# Substitutions in an antibody Fv against a PMEI domain-containing protein

The site on the PMEI domain-containing protein of Abeliophyllum distichum posed a mixed chemical problem. Its largely helical surface placed acidic side chains, which are costly to bury without polar partners, beside tyrosines, aliphatic groups and small residues.

Target sequence: MFDNVKADLIGDICSEAHNHVSCNQVLRSVPHSAKADLRDLGQIAIDKATAMAKTTLILVKALGKGQVSSICAEVFGDVIHNLNECPGLLRSSNRLSPNDLSAEASSAMYELVACDDKYEGNEPANVKQAIQTTYDTLSIILAIAARL

Starting antibody Fv: VH: QVQLQQSDAELVKPGASVKISCKASGYSTKIYSYHWAKQKPEQGLEWIGYIRLSSGTTKYNEKFKGKATLTADKSSSTAYMQLNSLTSEDSAVYFCKREAIPHWGQGTTLTVSS VL: DIQMTQSPASLSVSVGETVTITCRASENIHWLLAWYQQKQGKSPQLLVYAAKILADGVPSRFSGSGSGTQYSLKINSLQSEDFGSYYCQHVYSSPRTFGGGTRLEIK

Folding the sequences together gives this model.
């Protein structure tokens, strides 16, 4: 009976995420994730968010050199910078590191909102989807940080 | 540490325009946005809009489009808000704040006297 | 626009009591919520960001909680310097709407 109670850490995390379907896809698609501990799952989320942010940067740059594309390219550079700080914060034994991890992820989410606001709904569908996917993946990092 | 210093209180007549400044000092390694809020006496806070200092990107609360114009000077780390066509309804304290982790300026009192 | 419903609007309490202030968002704001304290005649000061993270220098008697559409600020063992007004704000989308505020008064 009790052996089954601890089986779904991923399910518990994803119930707090913005998009619980996307969260399950992210956290369950990597080998050995079923046995991953909380910090291992955090690294999976950081890696996926970083990959999506880099992909989005490429998409935004491909729209040309207009003011909106240039601004959003800077935004995604900042998001990638924030994500680069996250692995060290995730694995640190410092009692304040979970708070700092949450701050880096939430700061990255604020930057995405700024970019989306600049497009005012006029961005191509693939760019809008990439922004949303990056946002959803950052919310997984927040959900994990809250449980550290 | 970052400090936000706003320009002095203004007393103006209806129909005029004013420009309120918000100067940041201290060291920062991150690019930040400056947000503005309005607070009438004994009332709550209203969000006006933001400007990203590095790019000049703005976003406005629809209520304040045409009323407020946000600008910035990156070289002096100063954000500005111009308020146009002033009426007594614009009498309030106006605050700037920096994000992503909020830090507030001291506020600028605007009095529009009839 | 996302509306923030903050309650109570005012509260009269004594030093040493525990206070809870709530904010409800009209849609999911994903922990992108800040709490501010404002003393009369002063600017707001950050207490909590990202719903749960205490700002530097804020006493541990303050705590934030919640998720989705419902968030709370709790003040344990209230001190005389805690009287004033409290506001939540979501920072999830434009406009970044504030709650209506809570005036915390000495009984």
């Amino acid at each position: 009976m009790f052996d089954n109670v601890k089986a779904d850490l991923i399910g518990d995390i994803c119930s707090e995420a913005h998009n619980h379907v996307s969260c399950n896809q992210v956290l369950r698609s990597v080998p050995h994730s079923a046995k991953a501990d909380l910090r291992d799952l955090g690294q999976i989320a950081i890696d996926k968010a970083t990959a999506m942010a880099k992909t989005t940067l490429i998409l935004v740059k491909a729209l040309g050199k207009g003011q909106v594309s240039s601004i959003c390219a800077e935004v995604f550079g900042d998001v990638i910078h924030n994500l680069n700080e996250c692995p060290g914060l995730l694995r640190s034994s410092n009692r304040l590191s979970p708070n700092d991890l949450s701050a880096e992820a939430s700061s990255a989410m604020y930057e995405l909102v700024a970019c989306d606001d600049k497009y005012e709904g006029n961005e191509p569908a693939n760019v809008k989807q990439a922004i949303q996917t990056t946002y959803d993946t950052l919310s997984i990092i927040l959900a994990i940080a809250a449980r550290l | 540490q970052v400090q936000l210093q706003q320009s002095d209180a203004e007393l103006v007549k209806p129909g005029a325009s004013v420009k309120i400044s918000c100067k940041a000092s201290g060291y920062s390694t991150k690019i930040y946005s400056y947000h503005w809020a309005k607070q009438k006496p004994e009332q709550g806070l209203e969000w006006i809009g933001y400007i990203r200092l590095s790019s000049g990107t703005t976003k406005y609360n629809e209520k304040f489009k045409g009323k407020a114009t946000l600008t910035a000077d990156k070289s002096s780390s100063t954000a500005y808000m111009q308020l146009n066509s002033l009426t007594s309804e614009d009498s309030a304290v106006y605050f700037c704040k920096r994000e992503a982790i909020p830090h507030w300026g001291q506020g600028t009192t605007l009095t529009v006297s009839s | 626009d996302i509306q923030m419903t903050q309650s109570p609007a005012s509260l009269s309490v004594s030093v040493g009591e525990t206070v809870t202030i709530t904010c409800r968002a009209s849609e999911n704001i994903h922990w992108l919520l800040a709490w501010y304290q404002q003393k009369q005649g002063k600017s707001p000061q950050l207490l909590v960001y990202a719903a749960k993270i205490l700002a530097d220098g804020v006493p541990s008697r303050f705590s934030g909680s919640g998720s989705g559409t419902q968030y709370s600020l709790k003040i344990n063992s209230l001190q005389s310097e805690d009287f004033g007004s409290y506001y939540c704000q979501h920072v999830y989308s434009s406009p970044r709407t504030f709650g209506g505020g809570t005036r915390l008064e000495i009984k």

All structures and binding outcomes here were computed predictions, and none was measured experimentally. A script chose the substitutions, and each round was compared with the reference, the best design up to that point. Binder residues are marked heavy or light, and all others belong to the target. Numbering is sequential along each chain and follows no antibody scheme.

## Round 1: heavy serine 55 to aspartate, light leucine 32 to isoleucine, light arginine 96 to isoleucine

Together, these substitutions probably impaired binding, according to the prediction, and the starting design remained the reference. Light Arg96 had formed a salt bridge with Asp117, light Leu32 had rested against Met109, Tyr110 and Tyr135, and heavy Ser55 had grazed Ile71 and Glu74. The variant could not be placed reliably. Removing a positive charge and adding a negative one plausibly suited the acidic surface poorly, but neither change was isolated.

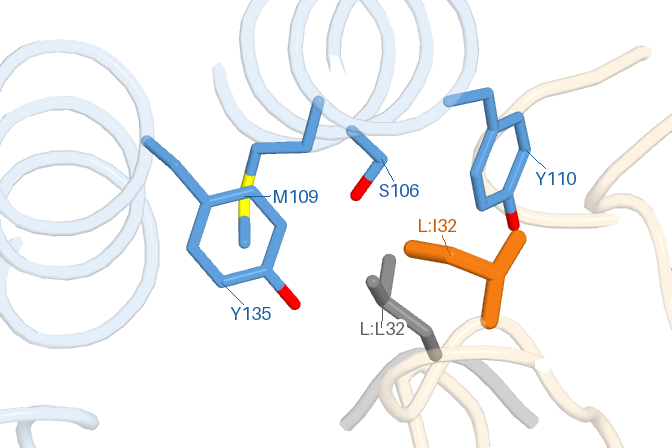
Light leucine 32 to isoleucine, with the old side chain gray, the new one orange, and target Ser106, Met109, Tyr110 and Tyr135 blue. Here and below, any dashes link polar atoms that lie close in one sampled model; a bond that most other predictions lack is treated as absent in the text.

## Round 2: light leucine 32 to tyrosine

Next to the reference, the light Tyr32 variant was predicted to bind far better, and it was carried forward. Where leucine had met Met109, Tyr110 and Tyr135, tyrosine lay against Val113 and Tyr135. Its larger aromatic ring may have filled this hydrophobic patch more fully. The wider interface also shifted: heavy Tyr32 reached Asn82, heavy Ile101 reached Ser106 and heavy Ser55 hydrogen-bonded to Glu74, while some light-chain packing against Glu16, His18 and Ser102 was lost.

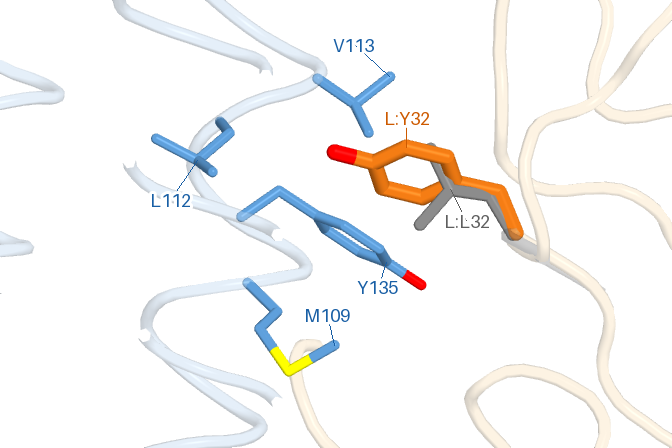
Light leucine 32 to tyrosine near target Met109, Val113 and Tyr135, with the old binder laid onto the new pose.

## Round 3: heavy serine 28 to leucine, heavy alanine 100 to proline, light aspartate 56 to lysine

Much weaker binding was computed for this combination, which was discarded. Heavy Ala100 had sat against Ser107 and Tyr110, and light Asp56 had hydrogen-bonded to Asn99, whereas heavy Ser28 had lacked a stable contact. No dependable complex emerged, and this round alone could not apportion the loss.

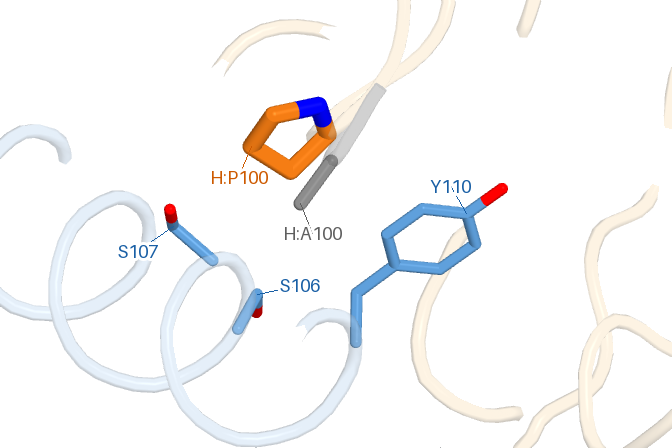
Heavy alanine 100 to proline beside target Ser106, Ser107 and Tyr110.

## Round 4: light tryptophan 31 to leucine

With leucine at light position 31, predicted binding was far worse, so the tryptophan stayed. Its indole had lain against His18 and Tyr135. Leucine offers less surface to those rings, which may have mattered in this reference, although the variant's position was too uncertain to confirm it.

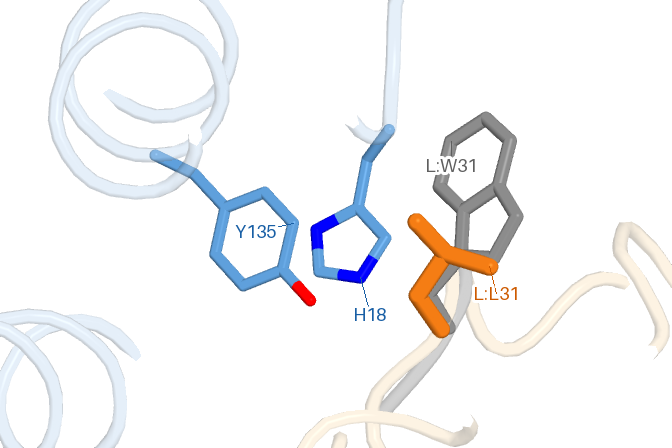
Light tryptophan 31 to leucine near target His18 and Tyr135, with the variant laid onto the earlier pose.

## Round 5: heavy alanine 100 to leucine

When heavy Ala100 became leucine, predicted binding stayed about level, and the reference was kept. Leucine preserved the contact with Tyr110 and exchanged Ser107 for Ser106. However, heavy Ile101 lost Ala103 and Ser106, and heavy Pro102 lost Tyr110, suggesting that the added bulk fitted at its neighbours' expense.

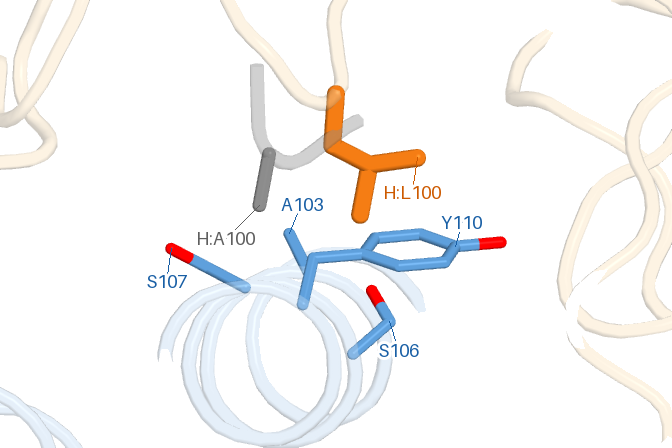
Heavy alanine 100 to leucine beside target Ala103, Ser106, Ser107 and Tyr110.

## Round 6: heavy serine 55 to histidine

Relative to the reference, histidine at heavy position 55 made a poorer predicted binder and was dropped. It retained serine's hydrogen bond to Glu74 and added packing there. Elsewhere, heavy Lys30 lost its salt bridge with Asp78, heavy Tyr32 its packing against Asp78, and heavy Ile101 its contact with Ser106. These losses apparently outweighed light-chain gains at Met109 and Tyr135.

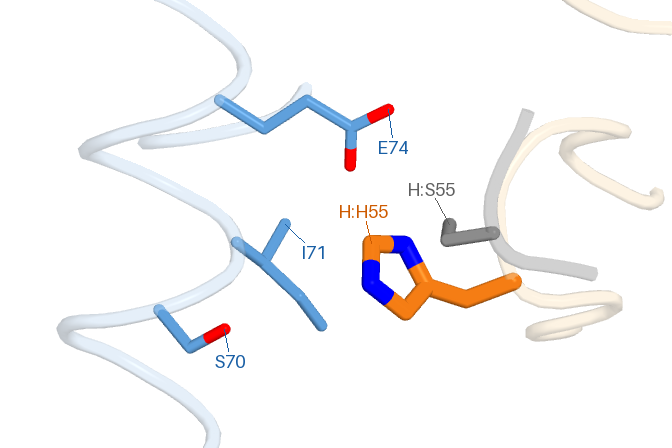
Heavy serine 55 to histidine beside target Ser70, Ile71 and Glu74.

## Round 7: heavy isoleucine 101 to tyrosine, light valine 91 to isoleucine, light serine 94 to histidine

As modelled, these substitutions probably impaired binding severely, and none was retained. Heavy Ile101 had contacted Ala103 and Ser106, light Val91 had met Tyr110, and light Ser94 had hydrogen-bonded to Asp117. Every replacement was larger, so crowding was a possible cause, but there was no trustworthy arrangement to inspect.

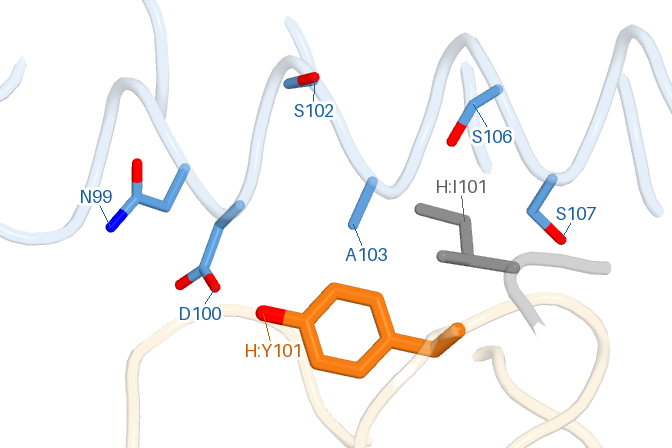
Heavy isoleucine 101 to tyrosine near target Asn99, Ser102, Ala103 and Ser106.

## Round 8: light alanine 50 to lysine

Next to the reference, the light Lys50 variant bound far worse in the prediction and was set aside. Light Ala50 had made a backbone hydrogen bond with His18. A long, charged side chain may have been hard to accommodate at such close range, though the variant's own contacts remained unresolved.

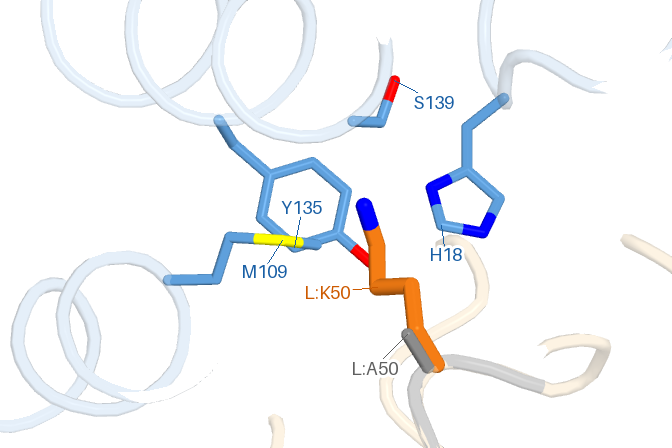
Light alanine 50 to lysine near target His18, Met109, Tyr135 and Ser139, with the variant laid onto the earlier pose.

## Round 9: heavy tyrosine 32 to leucine, heavy arginine 52 to serine, heavy glutamate 99 to isoleucine

Computation gave much weaker binding for this set, leaving the reference unchanged. Heavy Arg52 had formed salt bridges with Glu74, Asp78 and Glu111. Heavy Tyr32 had hydrogen-bonded to Asn82 and the Asp78 backbone, and heavy Glu99 had touched Tyr110. The variant found no convincing placement. Depriving the acidic cluster of its partners was a likely cause, but the individual effects could not be separated.

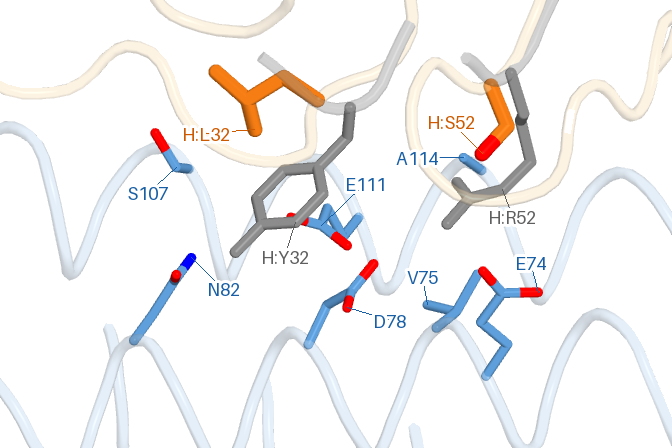
Heavy tyrosine 32 to leucine and heavy arginine 52 to serine near target Glu74, Asp78, Asn82 and Glu111.

## Round 10: light serine 93 to proline

With proline at light position 93, modelled binding was far worse, and serine was kept. The serine had only brushed Val113 and Asp117, so its contacts did not explain the loss, and the variant's were uncertain. Proline restricts the backbone and may have distorted the loop that presented light Ser94 and light Arg96 to Asp117.

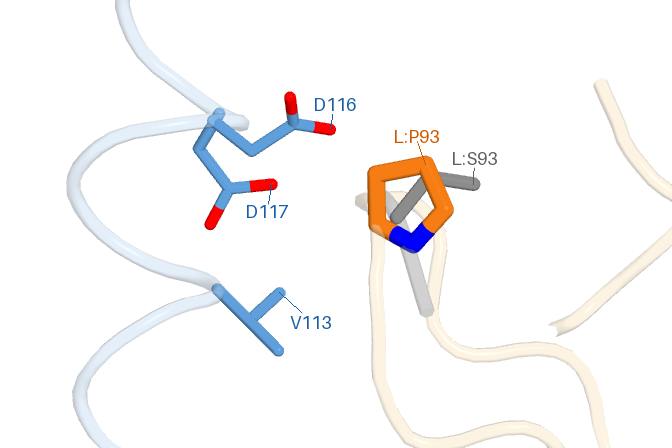
Light serine 93 to proline near target Val113, Asp116 and Asp117, with the variant laid onto the earlier pose.

## Round 11: heavy isoleucine 101 to aspartate

When heavy Ile101 became aspartate, predicted binding went down, and the reference stood. Isoleucine had covered Ala103 and Ser106, whereas aspartate held no persistent contact. Heavy Pro102 also lost Tyr110, and light Lys52 lost its hydrogen bond to the Glu16 backbone. These small, neutral target residues presumably offered a carboxylate little compensation for shedding water.

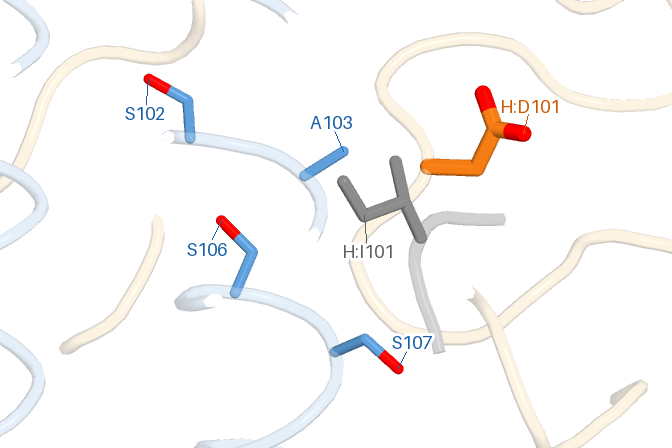
Heavy isoleucine 101 to aspartate beside target Ser102, Ala103, Ser106 and Ser107.

## Round 12: heavy alanine 100 to proline

Relative to the reference, heavy Pro100 alone made a far poorer predicted binder and was rejected. Alanine's fit against Ser107 and Tyr110 gave way to an ill-defined complex. Because leucine had been tolerated here, backbone restriction or loss of the amide hydrogen seemed a likelier cause than size. This substitution could have sufficed for the loss in round 3, although that did not show its companions to be harmless.

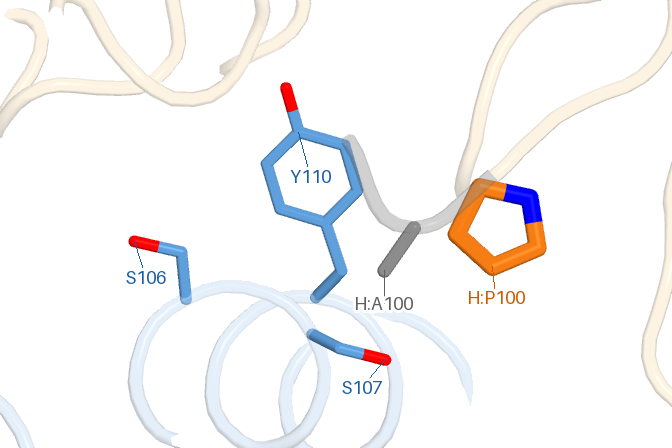
Heavy alanine 100 to proline with target Ser106, Ser107 and Tyr110.

## Round 13: heavy threonine 57 to phenylalanine

Phenylalanine at heavy position 57 probably improved binding, as computed, and the variant became the reference. Threonine had contacted Ile71, while the ring reached both Ile71 and Lys118, plausibly covering more nonpolar surface. Light Tyr32 also gained Met109 and light Lys52 formed a salt bridge with Glu16, although light Asp56 came near the like-charged Asp100.

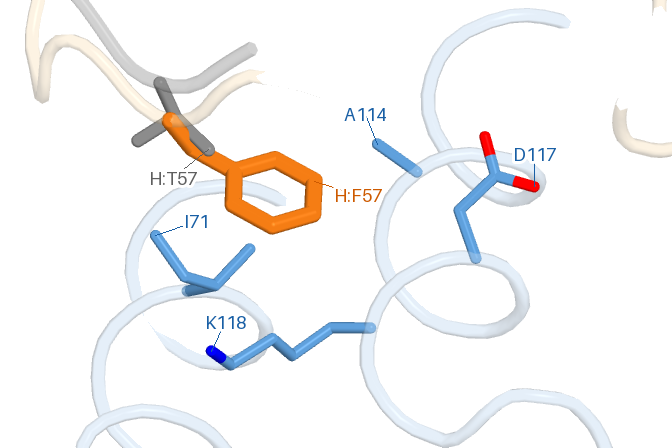
Heavy threonine 57 to phenylalanine beside target Ile71, Ala114, Asp117 and Lys118.

## Round 14: heavy phenylalanine 57 to aspartate, light histidine 30 to lysine, light valine 91 to alanine

Next to the reference, this variant was predicted to bind better, and all three substitutions were carried forward. Heavy Asp57 kept the packing against Ile71 and Lys118, adding a salt bridge with Lys118 and a hydrogen bond to Gln67. Light Lys30 preserved a backbone hydrogen bond with Tyr135, leaned on His18 and hydrogen-bonded to Gln132. Light Ala91, like valine, met Tyr110. The new polar pairings may have outweighed lost contacts of heavy Arg52 with Ala114 and heavy Ser54 with Glu74, but no single substitution could be credited.

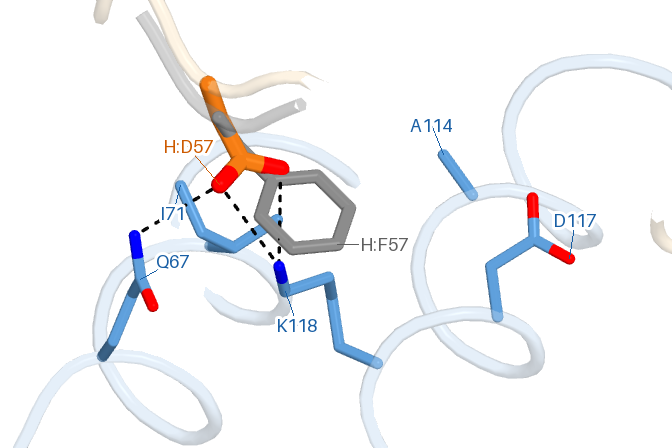
Heavy phenylalanine 57 to aspartate near target Gln67, Ile71 and Lys118.

## Round 15: heavy lysine 30 to arginine, heavy alanine 100 to leucine, light tryptophan 31 to leucine

Essentially unaltered binding was computed for this combination, and the reference was retained. Heavy Arg30 hydrogen-bonded to His81, which lysine had simply rested against, and heavy Leu100 added Ser106 to alanine's contacts. Light Leu31 only skimmed His18, Tyr110 and Tyr135, where tryptophan had covered Ala17 and His18. Heavy Ser54 and heavy Ser55 gained hydrogen bonds to Glu74, while heavy Asp57 lost Gln67. The contrast with round 4 suggested that the need for tryptophan depended on the surrounding sequence.

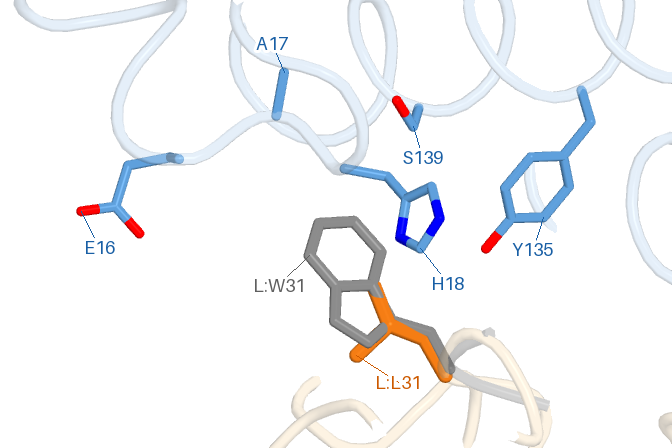
Light tryptophan 31 to leucine near target Ala17, His18 and Tyr135.

## The resulting design and the preferences of the site

The best design came from round 14 and was predicted to bind far better than the start, with a confidently modelled interface. Its net substitutions were heavy threonine 57 to aspartate, light histidine 30 to lysine, light leucine 32 to tyrosine and light valine 91 to alanine.

Final sequence: VH: QVQLQQSDAELVKPGASVKISCKASGYSTKIYSYHWAKQKPEQGLEWIGYIRLSSGDTKYNEKFKGKATLTADKSSSTAYMQLNSLTSEDSAVYFCKREAIPHWGQGTTLTVSS VL: DIQMTQSPASLSVSVGETVTITCRASENIKWYLAWYQQKQGKSPQLLVYAAKILADGVPSRFSGSGSGTQYSLKINSLQSEDFGSYYCQHAYSSPRTFGGGTRLEIK

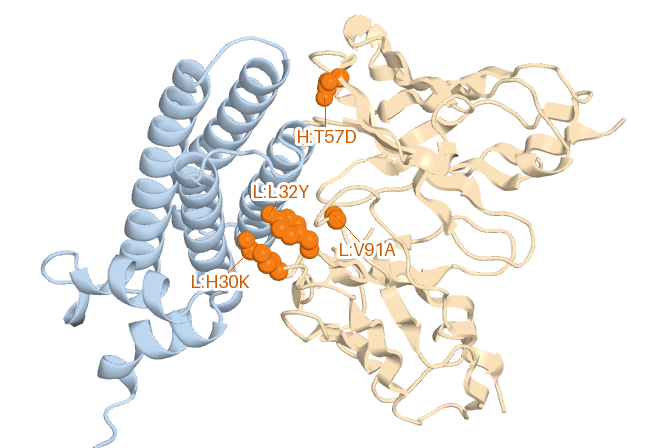
The final complex, with the target pale blue, the binder pale orange and side chains that differ from the start as orange spheres.

The predictions most clearly favored tyrosine at light position 32, which finally lay against Met109, Tyr110, Val113 and Tyr135 and hydrogen-bonded to the Met109 backbone. Favored designs also kept partners for the acidic regions: heavy Arg52 and heavy Tyr32 around Asp78 and Glu111, and light Ser94 and light Arg96 at Asp117. Those residues were replaced only in combinations, so their separate importance remained an inference.

At heavy position 57, the predictions favored side chains that reached both Ile71 and Lys118, either phenylalanine or, alongside light Lys30 and light Ala91, aspartate. They preferred nonpolar isoleucine to aspartate at heavy position 101, suggesting that an added charge needed a local partner. Heavy position 100 accepted alanine or leucine, and tryptophan was the safer choice at light position 31. The predictions disfavored proline at heavy position 100 or light position 93, lysine in place of the small light Ala50, and histidine in place of heavy Ser55.